The target is protein-L-isoaspartate O-methyltransferase from Bacillota, possibly a single domain of it: MRSAGEKKLYRFFKNLDRSLFIDNEYKAYAHIDSALPIGHGQTISQPSLVYTMTLRLELNKELKVLEVGTGSGYQTAFLAEFAGEVYTVERIEELSIKAKQRLESLGYRNIFYKIGDGSMGWQEHQPFDRIIVTAAAVRIPDPLLGQLKPGGKMIIPVGSRGIQNLLLINKDQNGRITSEALEPVLFVELKGSYGWSKDYDMENP
The starting binder is a nanobody, numbered here, like the target, straight along the chain: QVQLQESGGGLVQPGGSLRLSCAASGTIFFDGFVGWYRQAPGKERELVASIIDLSITIYAESVEGRFTISRDNVKNTLYLQMNSLKPEDTAMYYCRDEVTGSWGQGTQVTVSS
All structures and binding effects described here are computed predictions; none has been measured.

Round 1 asks about the second binding loop, CDR2. What happens if Y59, near the end of that loop, loses its aromatic ring and becomes a polar glutamine, Y59→Q?

Prediction: affinity is essentially unchanged, and the starting design stays as the incumbent, the best design so far. The binder's Y59 only grazes the target's Y29, and Q59 does no more. The modelled hydrogen bond between the binder's D53 and the target's S34 disappears, yet the overall result hardly moves. A side chain with so little contact probably has little to lose.

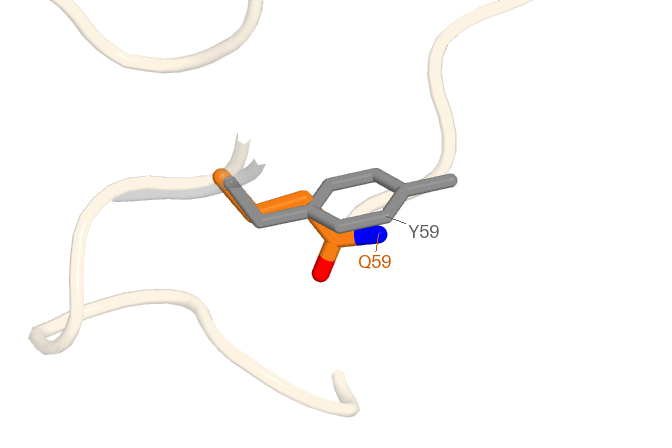
Y59→Q, with the old side chain in gray and the new one in orange; no target residue (these are drawn in blue) is close enough to appear. Dashes in these pictures mark polar contacts in a single prediction; some don't hold up in repeat predictions, and the text doesn't count them.

Round 2 moves to CDR1. F33 is a phenylalanine; does adding a hydroxyl group, F33→Y, make a difference?

Prediction: the effect is close to neutral, so F33 stays. In the incumbent, F33 packs against the target's A35, P37 and T43. Y33 keeps P37 and T43 but loses its packing on A35. Tyrosine is still a large aromatic residue, which may be why it serves about as well here.

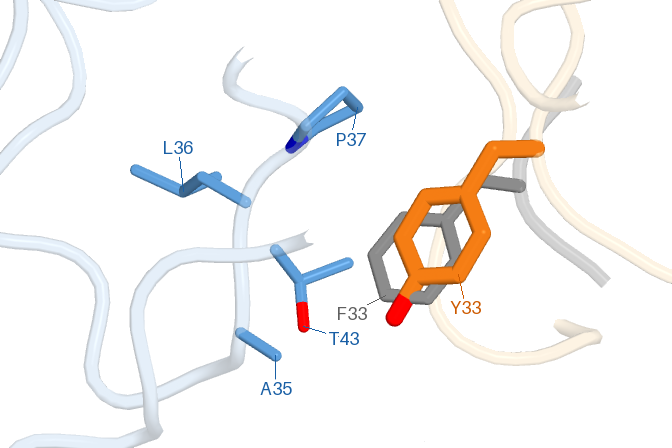
F33→Y, with the target's A35, L36, P37 and T43.

Round 3 returns to CDR2 with a subtle swap. I52 and leucine have the same atoms, branched differently. Does the shape matter in I52→L?

Prediction: the change is expected to enhance affinity, and L52 is carried forward. I52 makes only light contact with a run of target residues: Y26, I32, S34, A35 and L36. L52 instead packs firmly on Y26 and L36. Elsewhere, V99 in CDR3 gains a backbone-to-backbone hydrogen bond with the target's G41, while D53 loses its bond to S34. The likely reason for the gain is that leucine's shape gives a better greasy fit at this spot.

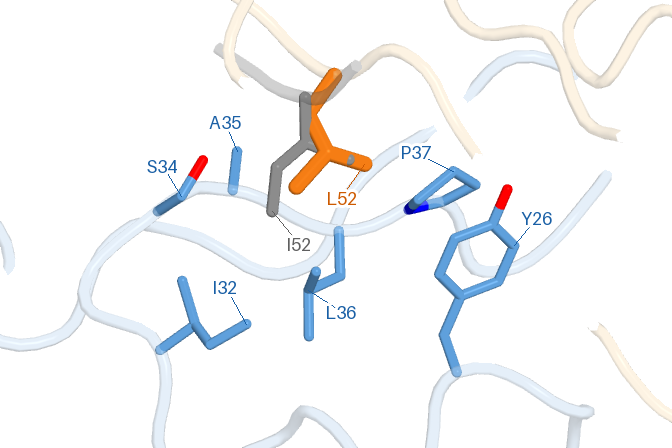
I52→L, with the target's Y26, I32, S34, A35, L36 and P37.

Round 4 tries position 59 again, this time with a small greasy residue. Does Y59→V behave differently from glutamine?

Prediction: affinity is about the same as the incumbent's, and Y59 is kept. Like the tyrosine, V59 merely brushes the target's Y29. Polar and greasy replacements have now both been tried here with little effect, which suggests that this position is tolerant because it sits at the margin of the contact.

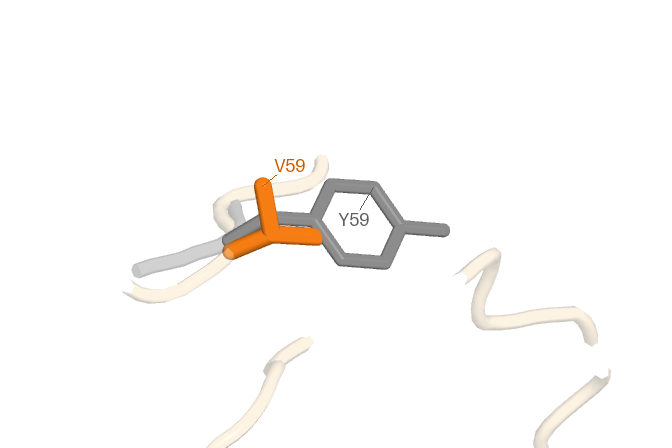
Y59→V; no target residue is close enough to be drawn.

Round 5 turns to CDR3, where V99 is a greasy residue. What does a polar side chain do in its place, V99→N?

Prediction: affinity is higher than the incumbent's, and N99 joins L52 in the new incumbent. The contacts do not make the reason obvious. V99 has a backbone-to-backbone hydrogen bond with the target's G41; N99 gives that up and only skims the same glycine. In CDR2, the backbone of A60 gains a hydrogen bond to the target's Y29. One inference is that a polar side chain is more at ease than valine in a place with so little greasy contact.

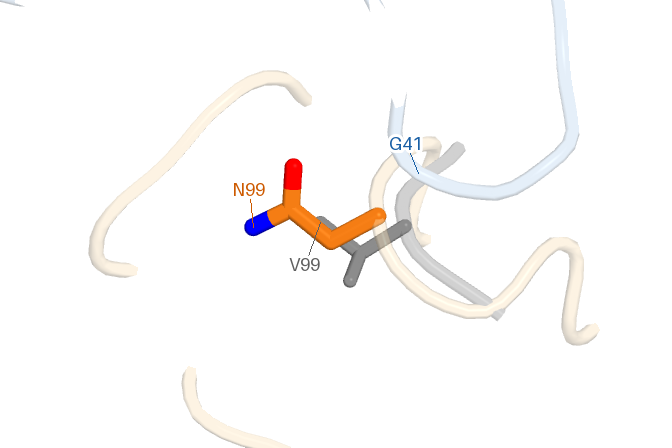
V99→N, with the target's G41.

Round 6 makes two changes at once. L52 in CDR2 and E98 in CDR3 both become asparagine: L52→N and E98→N. Can the interface take both?

Prediction: affinity is far lower, and the incumbent is unchanged. In that design, L52 packs on the target's Y26 and L36, while E98 hydrogen-bonds to Y26 and packs on Y26 and P37. With both replaced, the modelling no longer settles on a trustworthy bound arrangement, so there are no new contacts to compare. Asparagine is polar where L52 was greasy, and it is shorter than E98 and lacks its charge. Either loss could be to blame, and this pair cannot tell them apart.

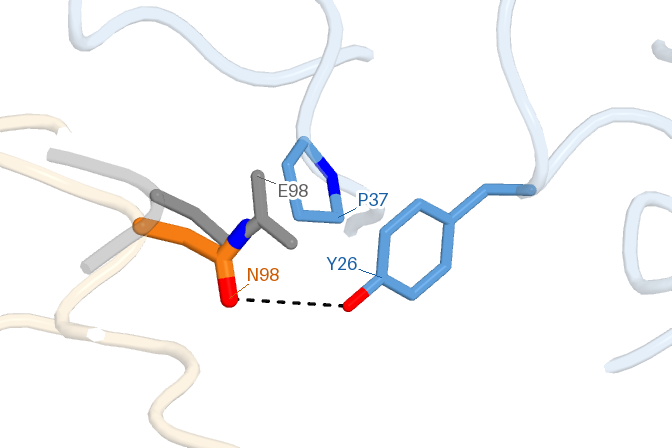
E98→N, with the target's Y26 and P37.

Round 7 looks at L54, in the middle of CDR2. Is there something to be gained from a larger aromatic side chain, L54→Y?

Prediction: the effect is positive, and Y54 is carried forward. L54 has no lasting contact with the target, whereas Y54 packs on the target's L186. The binder's neighboring D53 now packs on L186 too. Tyrosine's greater size probably lets it reach a greasy residue that leucine leaves untouched.

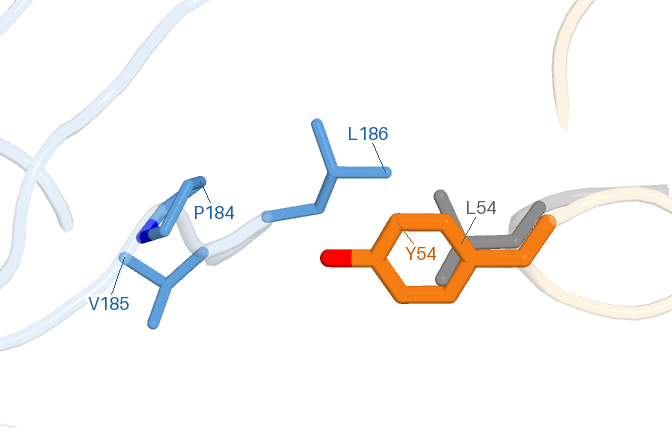
L54→Y, with the target's P184, V185 and L186.

Round 8 is another pair. S50, a small CDR2 residue, becomes a bulky phenylalanine, and N99 in CDR3 becomes a serine: S50→F and N99→S. What does the combination do?

Prediction: affinity is much reduced, and both changes are dropped. In the incumbent, S50 hydrogen-bonds to the target's Y26 and packs on it, while N99 only skims G41. The modelling finds no reliable bound arrangement for the double variant. Phenylalanine is much larger than serine and cannot make its side-chain hydrogen bond, so S50→F is a plausible cause, but this round alone does not isolate it.

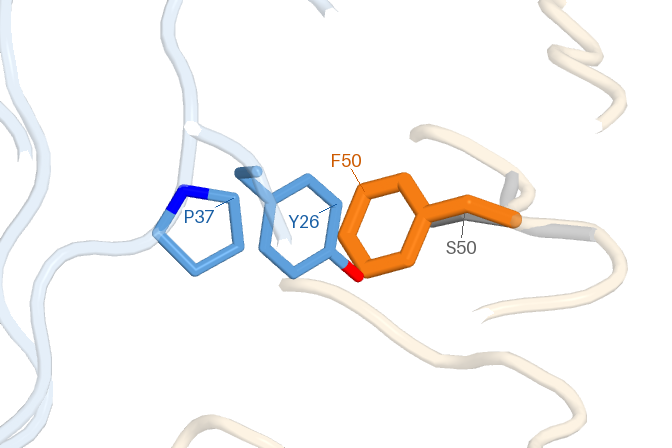
S50→F, with the variant laid onto the earlier design's pose, alongside the target's Y26 and P37.

Round 9 goes to G101 in CDR3, which has no side chain at all. Would an acidic one, G101→E, be of use?

Prediction: affinity barely changes, and G101 stays for now. This is despite visible new contacts: G101 has no steady partner on the target, while E101 packs on G39 and its side chain hydrogen-bonds to the backbone of H40. One possible reason is that the new contacts are offset by the cost of pulling a charged group out of water. It is a useful caution that added contacts need not mean stronger predicted binding.

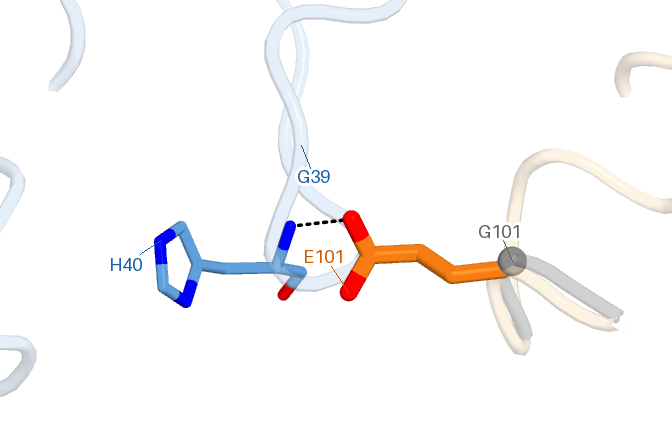
G101→E, with the target's G39 and H40.

Round 10 tests charge in CDR2. What if the greasy I58 becomes a long, positively charged arginine, I58→R?

Prediction: this single change is expected to reduce affinity severely, so I58 remains. I58 packs on the target's Y26, Y29 and I32. With R58, no dependable bound arrangement emerges. The simplest inference is that a charged side chain is a poor substitute for a greasy one among these largely greasy neighbors.

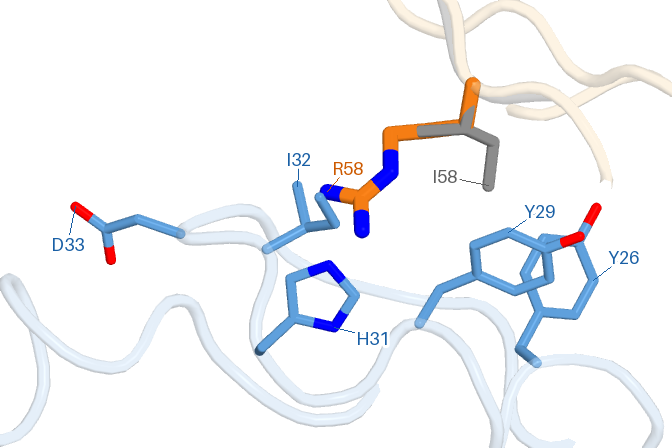
I58→R, with the variant laid onto the earlier design's pose, alongside the target's Y26, Y29, H31, I32 and D33.

Round 11 puts valine back at position 99, now with L52 and Y54 in place. Does N99→V still matter in this setting?

Prediction: affinity is lower, and N99 is retained. V99 and N99 both touch the target's G41 only lightly, so the direct contact explains little. Around them, L52 gains packing on Y26, while D53 loses its packing on L186. The result agrees with round 5: asparagine is favored over valine here, probably for its polarity.

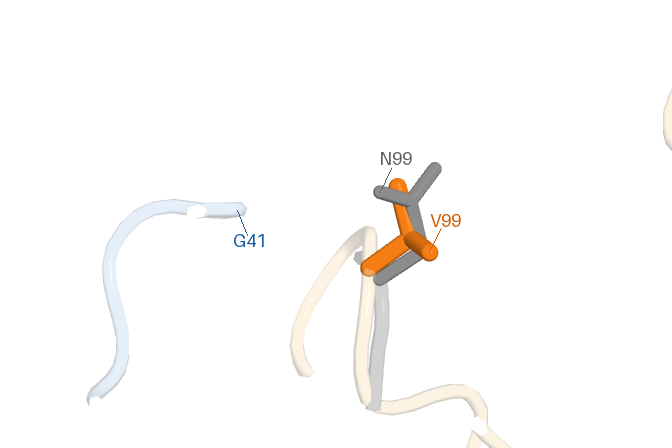
N99→V, with the target's G41.

Round 12 revisits position 52. Can a histidine, which has a ring but is more polar, stand in for the leucine in L52→H?

Prediction: affinity is far lower, and L52 stays. In the incumbent, L52 packs on the target's L36. H52 gives that up and only brushes L186. The disturbance spreads: F33 swaps T43 for L36, D53 loses L186, and I58 loses I32. A polar ring is probably a poor match for the greasy spot that leucine fills.

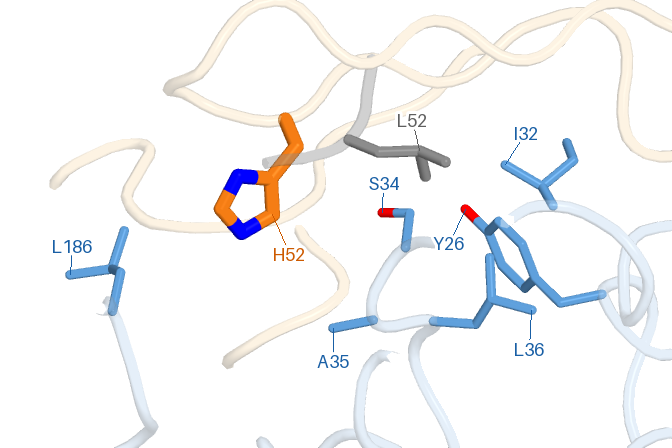
L52→H, with the target's Y26, I32, S34, A35, L36 and L186.

Round 13 brings back G101→E and pairs it with a new change in CDR2, I56→R. Does the pair do what the glutamate alone did?

Prediction: affinity is higher, and both changes are carried forward. I56 only touches the target's S34 lightly, whereas R56 packs on I32. E101 makes the same contacts as in round 9, with G39 and the backbone of H40. Since the glutamate made little difference alone, the gain points to R56, or to the two working together; R56 was not tried by itself. Arginine's longer side chain may simply reach more of the target.

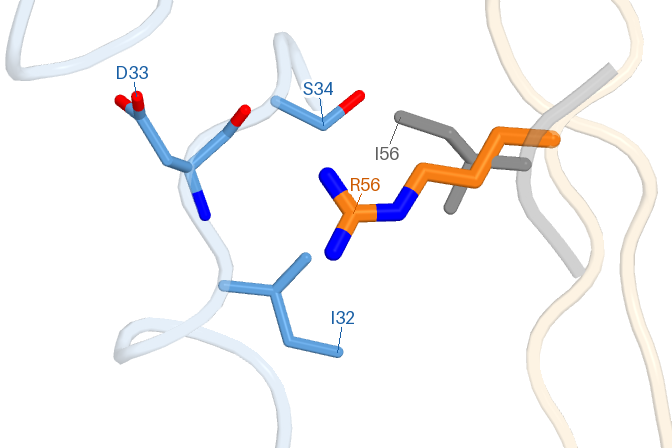
I56→R, with the target's I32, D33 and S34.

Round 14 examines I28 in CDR1. Does trading this greasy residue for a smaller, polar threonine, I28→T, affect binding?

Prediction: there is no real change in affinity, and I28 is kept. Neither side chain has a steady contact with the target, so a neutral result is what one would expect.

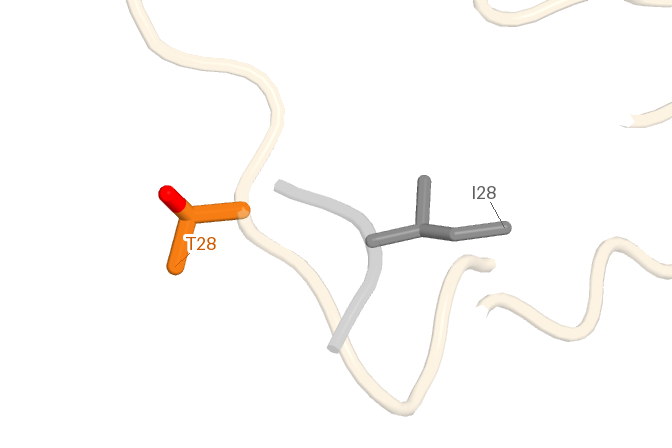
I28→T, with the old binder laid onto the new pose; no target residue is close enough to be drawn.

Round 15 combines F33→H in CDR1 with N99→E in CDR3. Do a more polar ring and a new negative charge help?

Prediction: the effect is negative, and neither change is kept. The contacts alone would not suggest this. H33 still packs on the target's A35 and P37 and adds L36, though it loses T43. E99 even forms a salt bridge with the target's R161, where N99 only skimmed G41. Histidine's greater polarity may suit this greasy patch less well than phenylalanine, but the two changes were not separated.

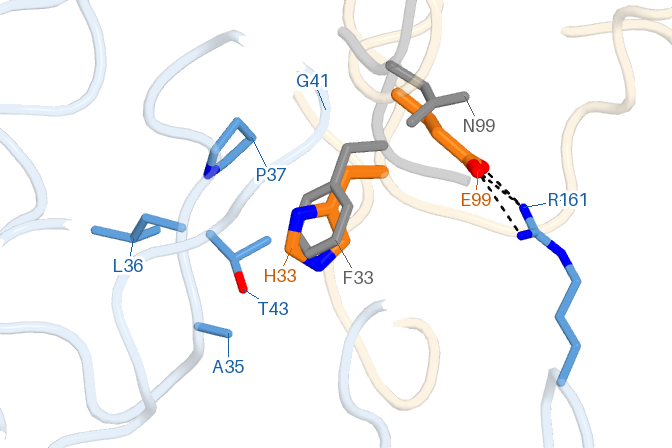
F33→H and N99→E, with the target's A35, L36, P37, G41, T43 and R161.

Round 16 changes two CDR2 positions together: Y54→S, which removes a large ring, and I58→M, which swaps one greasy side chain for another. How does the loop fare?

Prediction: affinity drops sharply, and the incumbent holds. M58 packs on the same target residues as I58: Y26, Y29 and I32. S54, however, loses Y54's packing on L186 and only grazes S34. The backbone hydrogen bond from A60 to Y29 also goes, while F33 gains L36. The lost ring is the more visible deficit, though a contribution from methionine cannot be excluded.

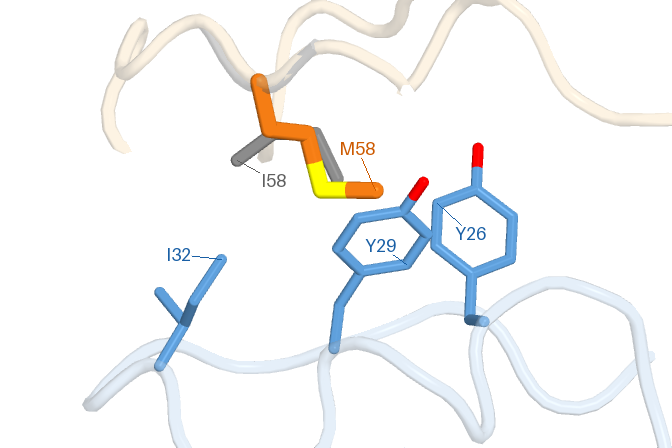
I58→M, with the target's Y26, Y29 and I32.

Round 17 tests N99→S alone, the same change that accompanied S50→F in round 8. Is serine acceptable at this position?

Prediction: affinity is about level with the incumbent's, so N99 stays. Both side chains are small and polar, and both touch the target's G41 only lightly. This also shifts suspicion for round 8 toward S50→F, though the two rounds started from different incumbents.

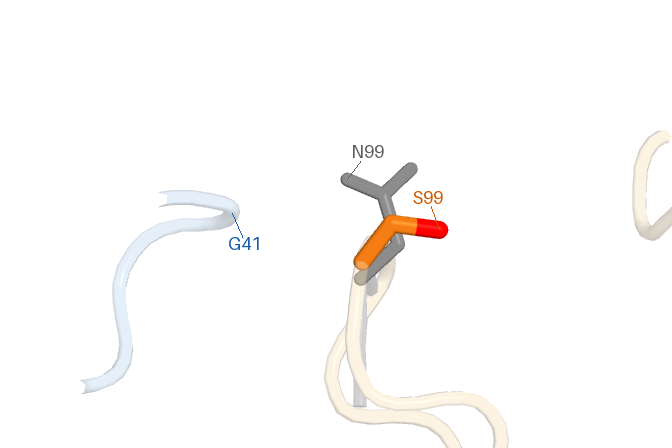
N99→S, with the target's G41.

The overall best is therefore the incumbent from round 13, which carries I52→L, L54→Y, I56→R, V99→N and G101→E. Its predicted affinity is far higher than the starting design's: QVQLQESGGGLVQPGGSLRLSCAASGTIFFDGFVGWYRQAPGKERELVASILDYSRTIYAESVEGRFTISRDNVKNTLYLQMNSLKPEDTAMYYCRDENTESWGQGTQVTVSS

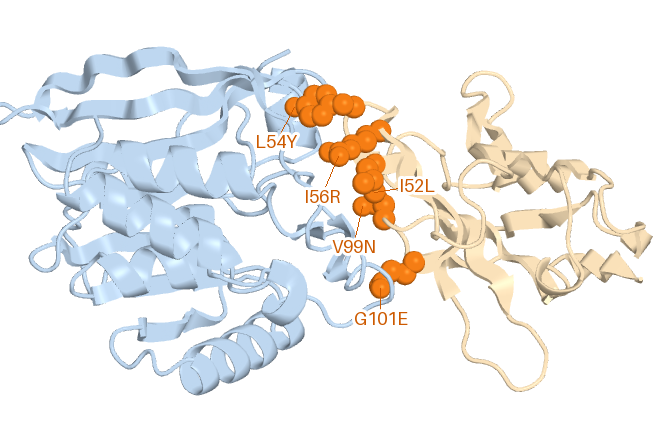
The whole final complex, with the target in pale blue, the binder in pale orange and the side chains that differ from the start as orange spheres.

What does this target want from a binder? The predictions favor a greasy CDR2 center. Leucine at 52 suits the target's L36 better than isoleucine or histidine, and the asparagine pair points the same way. Isoleucine at 58 sits against Y26, Y29 and I32, where arginine is strongly disfavored and methionine remains unresolved. Tyrosine at 54 reaches L186 and is preferred to leucine; serine there looks poor, though it was tested only alongside another change. Arginine at 56 looks helpful, at least together with E101, which adds little by itself.

Around that center, position 33 wants a large aromatic residue, either phenylalanine or tyrosine, to cover P37 and its neighbors. Position 50 probably wants to stay small and able to hydrogen-bond to Y26. E98 also bonds to Y26 and is worth keeping, although its replacement was never tested alone. Position 99 favors a small, uncharged polar residue, asparagine or serine, over valine; glutamate there remains uncertain. Positions 28 and 59 appear tolerant of the changes tried.

The things to avoid are charge at 58, polar side chains at 52 and, probably, bulk at 50. A new contact is no guarantee either: E101 alone and the E99 salt bridge both looked attractive, yet neither came with a predicted gain.